Antibody variants against a Dietzia DUF448 domain-containing protein

The target is a DUF448 domain-containing protein from Dietzia: MRVRHDQQQSAAEVRGPVRTCVGCRRRDSDSRLLRIVLDPRAAALSPDPGRRAVGRGAWVHRDQRCITTALDRKAFTRSLRITGNVSHDAISEVLETLSS

Starting antibody Fv, with VH and VL each numbered sequentially: VH: QVQLVESGGGVVRPGRSLRLSCAASGFTLSDYYMNWVRQAPGKGLEWVAYISRRHIVKYYRDSVKGRFTISRDDSKNTLYLQMNSLRTEDTAVYYCARQPNPGDPDPNPQDGMDVWGLGTTVTVSS VL: DIVMTQSPLSLSVTPGEPASISCRSSQSVLMHWGKNILDWYLQKPGHSPQLLIYLASNRASGVPDRFSGSGSGTEYTLKISRVEAEDVGVYYCMQSNIHPYTFGQGTKLEIK

Predicted structure:
């Protein structure tokens, strides 16, 4: 077993890329963020939890305040450089999974 | 002068409907997150409903979900609570309250329900 | 739902003396970016509630500096350094981290 990995996890854990949450505007490891992409064929925003979708991504904490703030400020469409109308239904579904 | 004034309360029988209004003056309603909070006679405060600013996101307490609808009319600077299928346990004073940018991480964040209306009384009784 | 539990539920204080009210949440109301999403309100007799403290420790506009808030995670405290007659009423904590927003049951403050 690798005790050293526990030490590195606390001190200098390899976090991978750091992204800005478009809701709270704070930087965090992308492992703690949800990637959102445009699905242009559906004209819809889509969660990309597997991070396999091609193209530009917007990142947000899985958190009611972060997601609600991002929606209110049009942060997803601005970060993704979207100029037309797109569906936000999939993002609303994420919000529903976070209700207590 | 910043002010919220509720109206539309009254005495109704169970199963009836009421629409509450909350008129805002001295500020633009759509710049704020808005809430309805109620207080049953002799009881504490209970949050009821929330509406966000530009991209509309709405939340309701479970006991009113499906019966109450929060909305606003920006041209009239007025918030509404449509209350259908009223029950005796909905009897309360209803307040509207504004909430600035909740949880905004900017250098000087604002939060909390910083302006409250005077309240309007809803009584649901047989 | 996050349960907010206040203690004490009633307080009787001699004018000029301090008062302290605690609020405990059933789960943390600390946002991942370091703010505790906890408000304090005062409802004076016959009046609407008024905001005293937001984000656990920030005084709302016009609130005297004898009011202070502190705490983190699940434990929060409102302190009044010198109670005055105008401070009479019911004090509520509220979390607004996760919907539904939830209030504590209230603490009634009276003057001896």
């Amino acid at each position: 077993m690798r005790v050293r990995h526990d030490q590195q996890q606390s001190a200098a854990e390899v976090r991978g890329p750091v992204r800005t949450c478009v809701g709270c505007r704070r930087r965090d490891s992308d492992s703690r963020l949800l990637r959102i992409v445009l699905d242009p064929r559906a004209a819809a925003l889509s969660p990309d939890p597997g991070r396999r979708a091609v193209g530009r991504g917007a990142w947000v904490h899985r958190d009611q305040r972060c997601i609600t703030t991002a929606l209110d400020r049009k942060a997803f469409t601005r970060s993704l450089r979207i100029t037309g109308n797109v569906s936000h239904d999939a993002i609303s579904e994420v919000l529903e999974t976070l209700s207590s | 002068q910043v002010q919220l004034v509720e109206s539309g309360g009254g005495v109704v029988r169970p199963g009836r409907s009421l629409r509450l209004s909350c008129a805002a003056s001295g500020f633009t309603l759509s710049d704020y997150y808005m809430n309805w909070v109620r207080q049953a006679p002799g009881k504490g405060l209970e949050w009821v409903a929330y509406i966000s600013r530009r991209h509309i996101v709405k939340y309701y307490r479970d006991s009113v979900k499906g019966r109450f609808t929060i909305s606003r009319d920006d041209s009239k600077n007025t918030l509404y609570l449509q209350m259908n299928s009223l029950r005796t346990e909905d009897t309360a004073v209803y307040y509207c309250a504004r909430q600035p940018n909740p949880g905004d991480p900017d250098p000087n964040p604002q939060d909390g329900m910083d302006v409250w209306g005077l309240g309007t009384t809803v009584t649901v009784s047989s | 739902d996050i349960v907010m539990t206040q203690s004490p539920l009633s307080l009787s204080v001699t004018p000029g003396e301090p008062a302290s009210i605690s609020c405990r949440s059933s789960q943390s109301v600390l946002m991942h970016w370091g703010k505790n999403i906890l408000d304090w309100y005062l409802q004076k007799p016959g009046h609407s509630p008024q905001l005293l403290i937001y984000l656990a420790s920030n005084r709302a506009s016009g609130v005297p500096d004898r009011f202070s808030g502190s705490g983190s995670g699940t434990e929060y405290t409102l302190k009044i350094s010198r109670v005055e007659a105008e401070d009479v009423g019911v004090y509520y904590c509220m979390q607004s981290n996760i919907h539904p927003y939830t209030f504590g049951q209230g603490t009634k403050l009276e003057i001896k």

All structures and binding outcomes described here are computed, and none is measured.

Design 1. The swap VH p.Val57Leu lengthens a CDR-H2 side chain that rests against target helix residues Thr68 and Leu95. Predicted affinity is lower than for the starting design, which remains the current lead. The model cannot place this variant reliably, so a poorer fit of the longer leucine is only a guess.

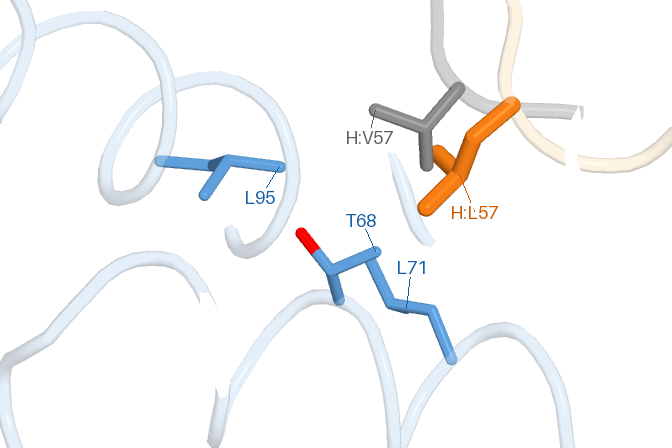
VH p.Val57Leu, with the old side chain in gray, the new one in orange, and target Thr68, Leu71 and Leu95 in blue. Each close-up shows one of several predicted models, with close polar atoms joined by dashes; the description keeps to bonds found in a majority of the models.

Design 2. VH p.Val57Tyr puts an aromatic ring in place of the same valine, beside target Thr68 and Leu95. The swap is predicted to be severely damaging, and valine stays. Again no dependable structure emerges, but the greater penalty for the larger side chain suggests that space here is limited.

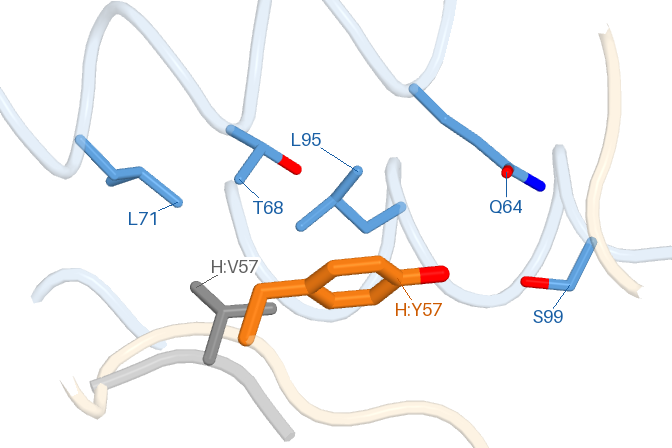
VH p.Val57Tyr with target Gln64, Thr68, Leu71, Leu95 and Ser99.

Design 3. VH p.Tyr50Lys replaces a CDR-H2 tyrosine that only grazes target Thr68. This is expected to hurt binding greatly and is not kept. The binding arrangement is too uncertain for contacts to explain the loss. The ring may support neighboring antibody residues in a way that a flexible, charged lysine cannot.

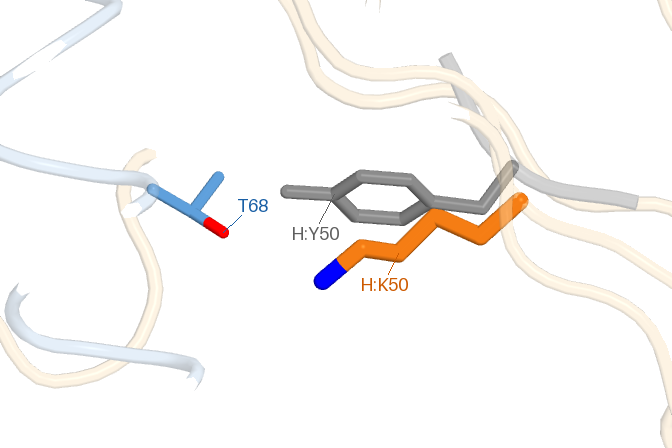
VH p.Tyr50Lys beside target Thr68.

Design 4. VH p.Arg54Ser shortens a CDR-H2 residue whose contact is a backbone hydrogen bond with target Asp72. Predicted affinity is much higher, and this design becomes the current lead. Serine keeps the backbone bond, adds another hydrogen bond to Asp72 and fits against it, while VH Ile56 gains contact with target His88. A compact hydroxyl donor probably suits this carboxylate better than a long arginine, which forms no salt bridge with it despite its charge.

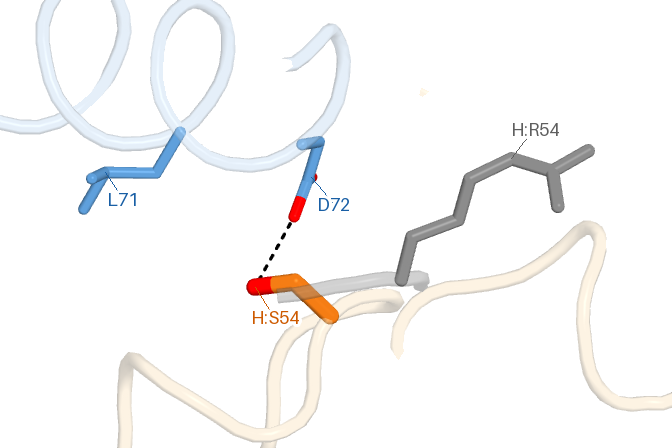
VH p.Arg54Ser with target Leu71 and Asp72.

Design 5. VH p.His55Gly removes a CDR-H2 side chain that has no consistent target contact. The swap is predicted to be tolerated, without clear benefit, so the current lead stands. Glycine just brushes target Asp72, which gains hydrogen bonds from VH Ser52 and the VH Arg53 backbone. Meanwhile VH Tyr33, Pro102 and Pro105 lose contacts with target Asp72, Arg65 and Cys24, respectively. The gains and losses may cancel.

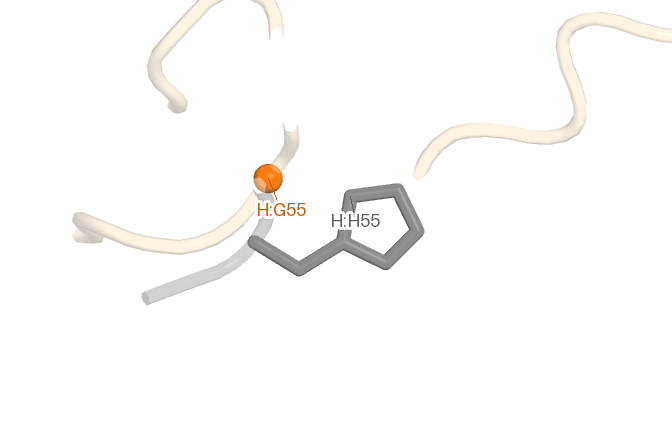
VH p.His55Gly, with no target residue near enough to be drawn.

Design 6. VH p.Tyr50Phe takes the hydroxyl off the ring that grazes target Thr68. This is computed to be favorable and is carried forward. Phenylalanine makes no steady target contact, but VH Ser52 and Arg53 gain hydrogen bonds to target Asp72, and Arg53 also settles against it. VH Tyr33 loses its packing with that aspartate, and VH Pro102 its backbone bond to target Arg65. Taken with the lysine result, this suggests an indirect role, in which a nonpolar ring helps position CDR-H2.

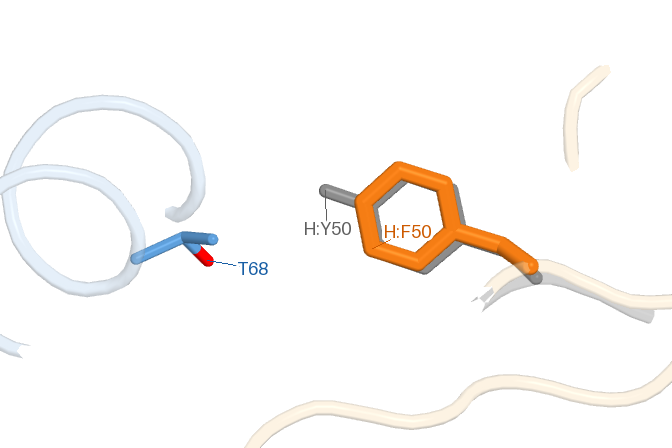
VH p.Tyr50Phe beside target Thr68.

Design 7. VL p.His99Arg alters a CDR-L3 histidine that lies against target Gln64 and makes backbone hydrogen bonds with it and with target Ser100. The swap is predicted to diminish binding sharply and is dropped. Arginine keeps the Gln64 bond and adds one to target Thr68, but loses the Gln64 packing and the Ser100 bond. VL Ile98 also leaves Ser100, and VH contacts around target Thr68 and Asp72 rearrange, including a new salt bridge from VH Arg53 to Asp72. A looser hold on Gln64 and the target's C-terminus may outweigh the gains.

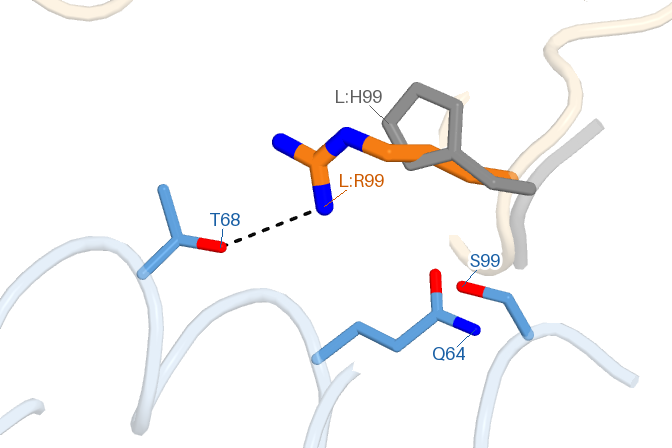
VL p.His99Arg with target Gln64, Thr68 and Ser99.

Design 8. VH p.Gly103Phe adds a ring to CDR-H3 where glycine only skims target Gly23, Cys24 and Thr69. It is predicted to boost binding, giving a new current lead. Phenylalanine nestles against target Cys24, Arg65, Cys66 and Thr69 and makes a backbone hydrogen bond to target Arg73. VH Asn101 gains a hydrogen bond to Thr69, while VH Pro105 and VL Met31 lose contact with target Arg25 and Asp63, respectively. The ring probably buries surface that glycine leaves uncovered.

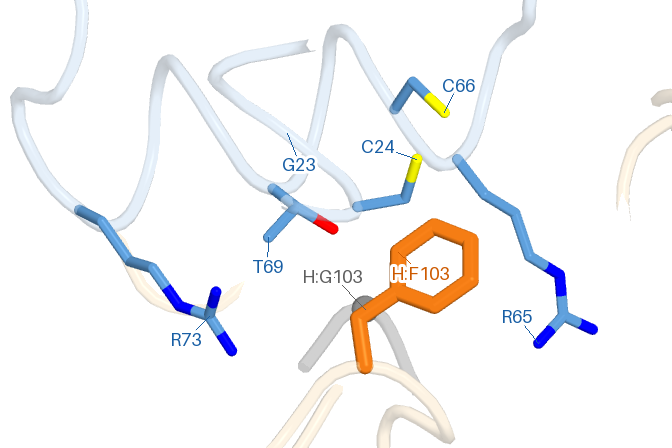
VH p.Gly103Phe with target Gly23, Cys24, Arg65, Cys66, Thr69 and Arg73.

Design 9. VH p.Asp104Gln neutralizes and lengthens the CDR-H3 residue that forms a salt bridge with target Arg73. Predicted affinity is lower, so aspartate is retained. Glutamine finds no stable partner on the target, and the lost charge pair is the likely cause.

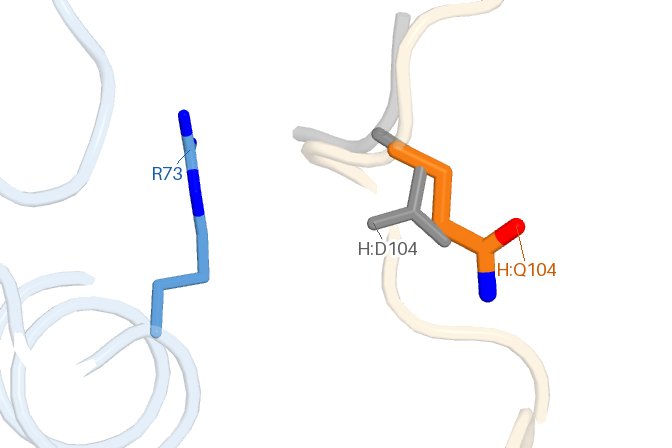
VH p.Asp104Gln beside target Arg73.

Design 10. VL p.His32Phe changes a CDR-L1 ring seated against target Cys24, His61, Asp63 and Cys66. The swap is computed to be highly unfavorable and is not adopted. Phenylalanine loses Cys24 but keeps the other contacts, which hardly explains so large an effect. Histidine's smaller, polar ring may be a better neighbor for target His61 and Asp63.

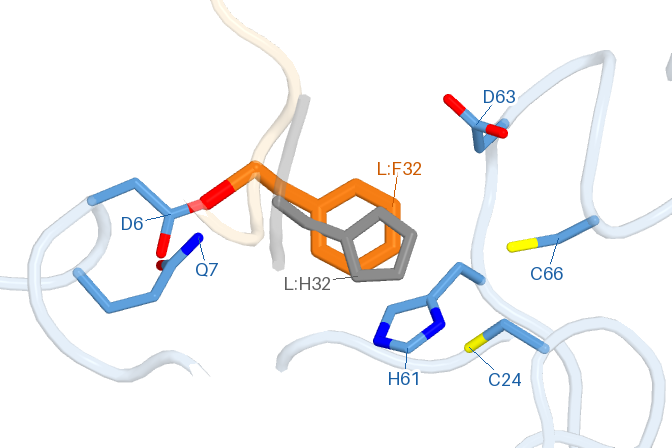
VL p.His32Phe with target residues including Cys24, His61, Asp63 and Cys66.

Design 11. VH p.Ile56Met gives an unbranched side chain to the CDR-H2 position touching target Leu71 and His88. Predicted affinity is essentially unchanged, and isoleucine stays. Methionine reaches the same residues, suggesting that either hydrophobic shape can cover this patch.

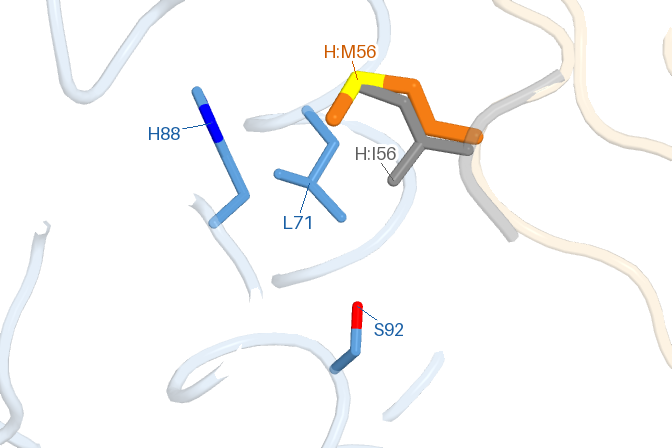
VH p.Ile56Met with target Leu71, His88 and Ser92.

Design 12. VH p.Pro105Glu introduces an acid where a CDR-H3 proline makes only glancing contact with target Arg73. The swap is predicted to be tolerated but offers no advantage over the current lead, which is kept. Glutamate forms no lasting target contact, so its charge apparently goes unused despite the nearby arginine.

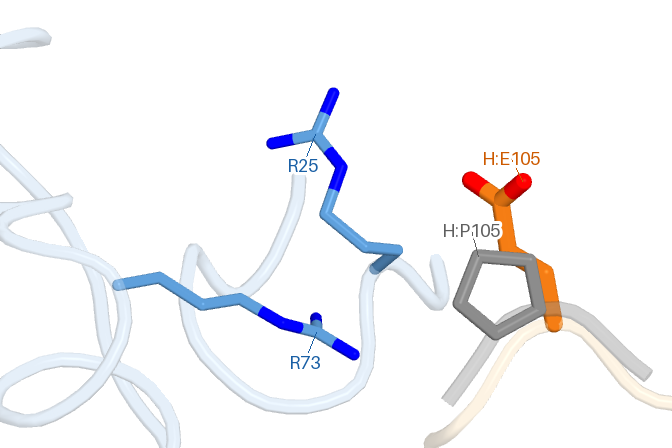
VH p.Pro105Glu with target Arg25 and Arg73.

Design 13. VH p.Asp111Asn turns the CDR-H3 salt-bridge partner of target Arg65 into an amide. This is expected to hurt binding and is set aside. Asparagine offers Arg65 only a hydrogen bond, and VL Ser96 loses a hydrogen bond to the same arginine. Because size hardly changes, the charge is probably what matters, perhaps also holding Arg65 in place for VL.

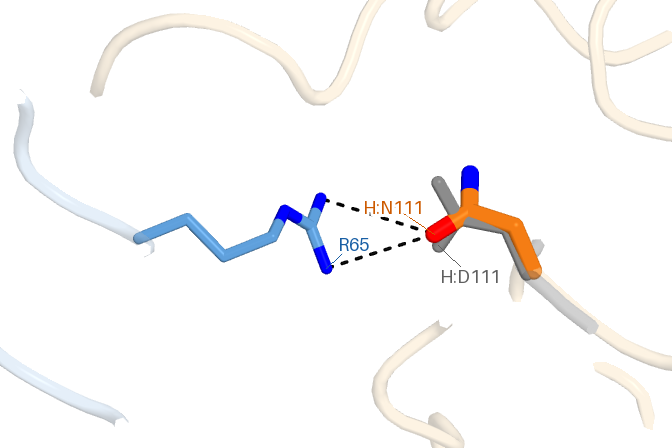
VH p.Asp111Asn beside target Arg65.

Design 14. VH p.Phe103Tyr adds a hydroxyl to the ring covering target Cys24, Arg65, Cys66 and Thr69. The swap is computed to be unfavorable, so phenylalanine remains. Tyrosine keeps the same packing and the backbone bond to target Arg73, leaving the result unexplained by contacts. Partly burying a polar hydroxyl may carry a cost.

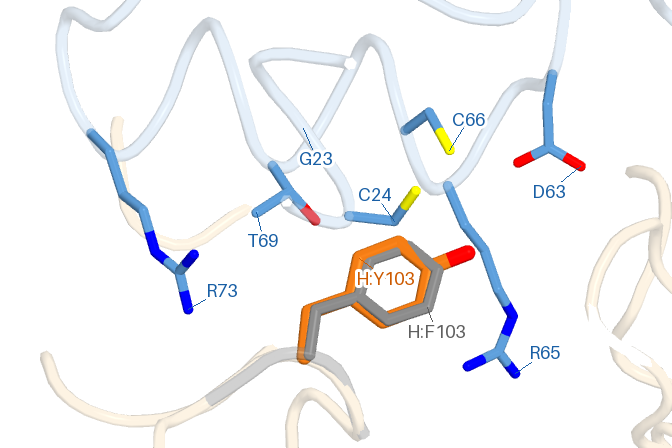
VH p.Phe103Tyr with target residues including Cys24, Arg65, Cys66, Thr69 and Arg73.

Design 15. VL p.His32Gln substitutes a flexible amide for the ring contacting target Cys24, His61, Asp63 and Cys66. Predicted affinity is far lower than for the current lead. Glutamine retains only the His61 contact. Together with the phenylalanine result at this position, this suggests that neither polarity nor a ring alone can replace histidine.

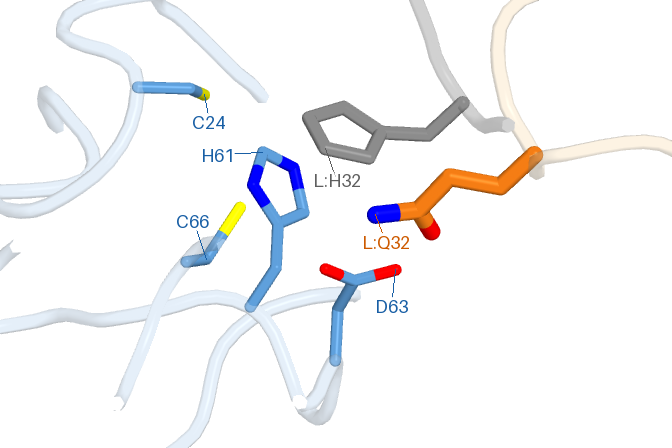
VL p.His32Gln with target Cys24, His61, Asp63 and Cys66.

Design 8 is the best overall, combining VH p.Tyr50Phe, p.Arg54Ser and p.Gly103Phe. Its predicted affinity is much higher than that of the starting design, and its interface is modelled with confidence.

Final sequence: VH: QVQLVESGGGVVRPGRSLRLSCAASGFTLSDYYMNWVRQAPGKGLEWVAFISRSHIVKYYRDSVKGRFTISRDDSKNTLYLQMNSLRTEDTAVYYCARQPNPFDPDPNPQDGMDVWGLGTTVTVSS VL: DIVMTQSPLSLSVTPGEPASISCRSSQSVLMHWGKNILDWYLQKPGHSPQLLIYLASNRASGVPDRFSGSGSGTEYTLKISRVEAEDVGVYYCMQSNIHPYTFGQGTKLEIK

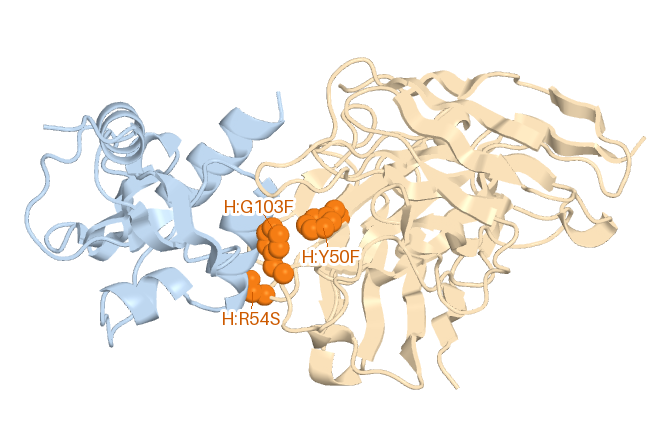
The whole final complex, with the target in pale blue, the antibody in pale orange, and side chains that differ from the start as orange spheres.

The predictions favor a binder that grips the target's largely helical stretch from Gln64 to Arg73. They favor aspartates at VH 104 and 111 to pair with target Arg73 and Arg65, and a small hydrogen-bond donor at VH 54 to join VH Ser52 and Arg53 around target Asp72. Phenylalanine is preferred at VH 103, where it covers target Cys24, Arg65, Cys66 and Thr69, and at VH 50, where its role seems indirect. VH 57 does best with a compact valine, and VL 32 and 99 with histidine. VH 56 accepts isoleucine or methionine, and VH 55 and 105 tolerate the swaps tried. The predictions argue against enlarging VH 57, placing lysine at VH 50, adding a ring hydroxyl at VH 50 or 103, neutralizing either aspartate, and exchanging the VL histidines for the residues tested.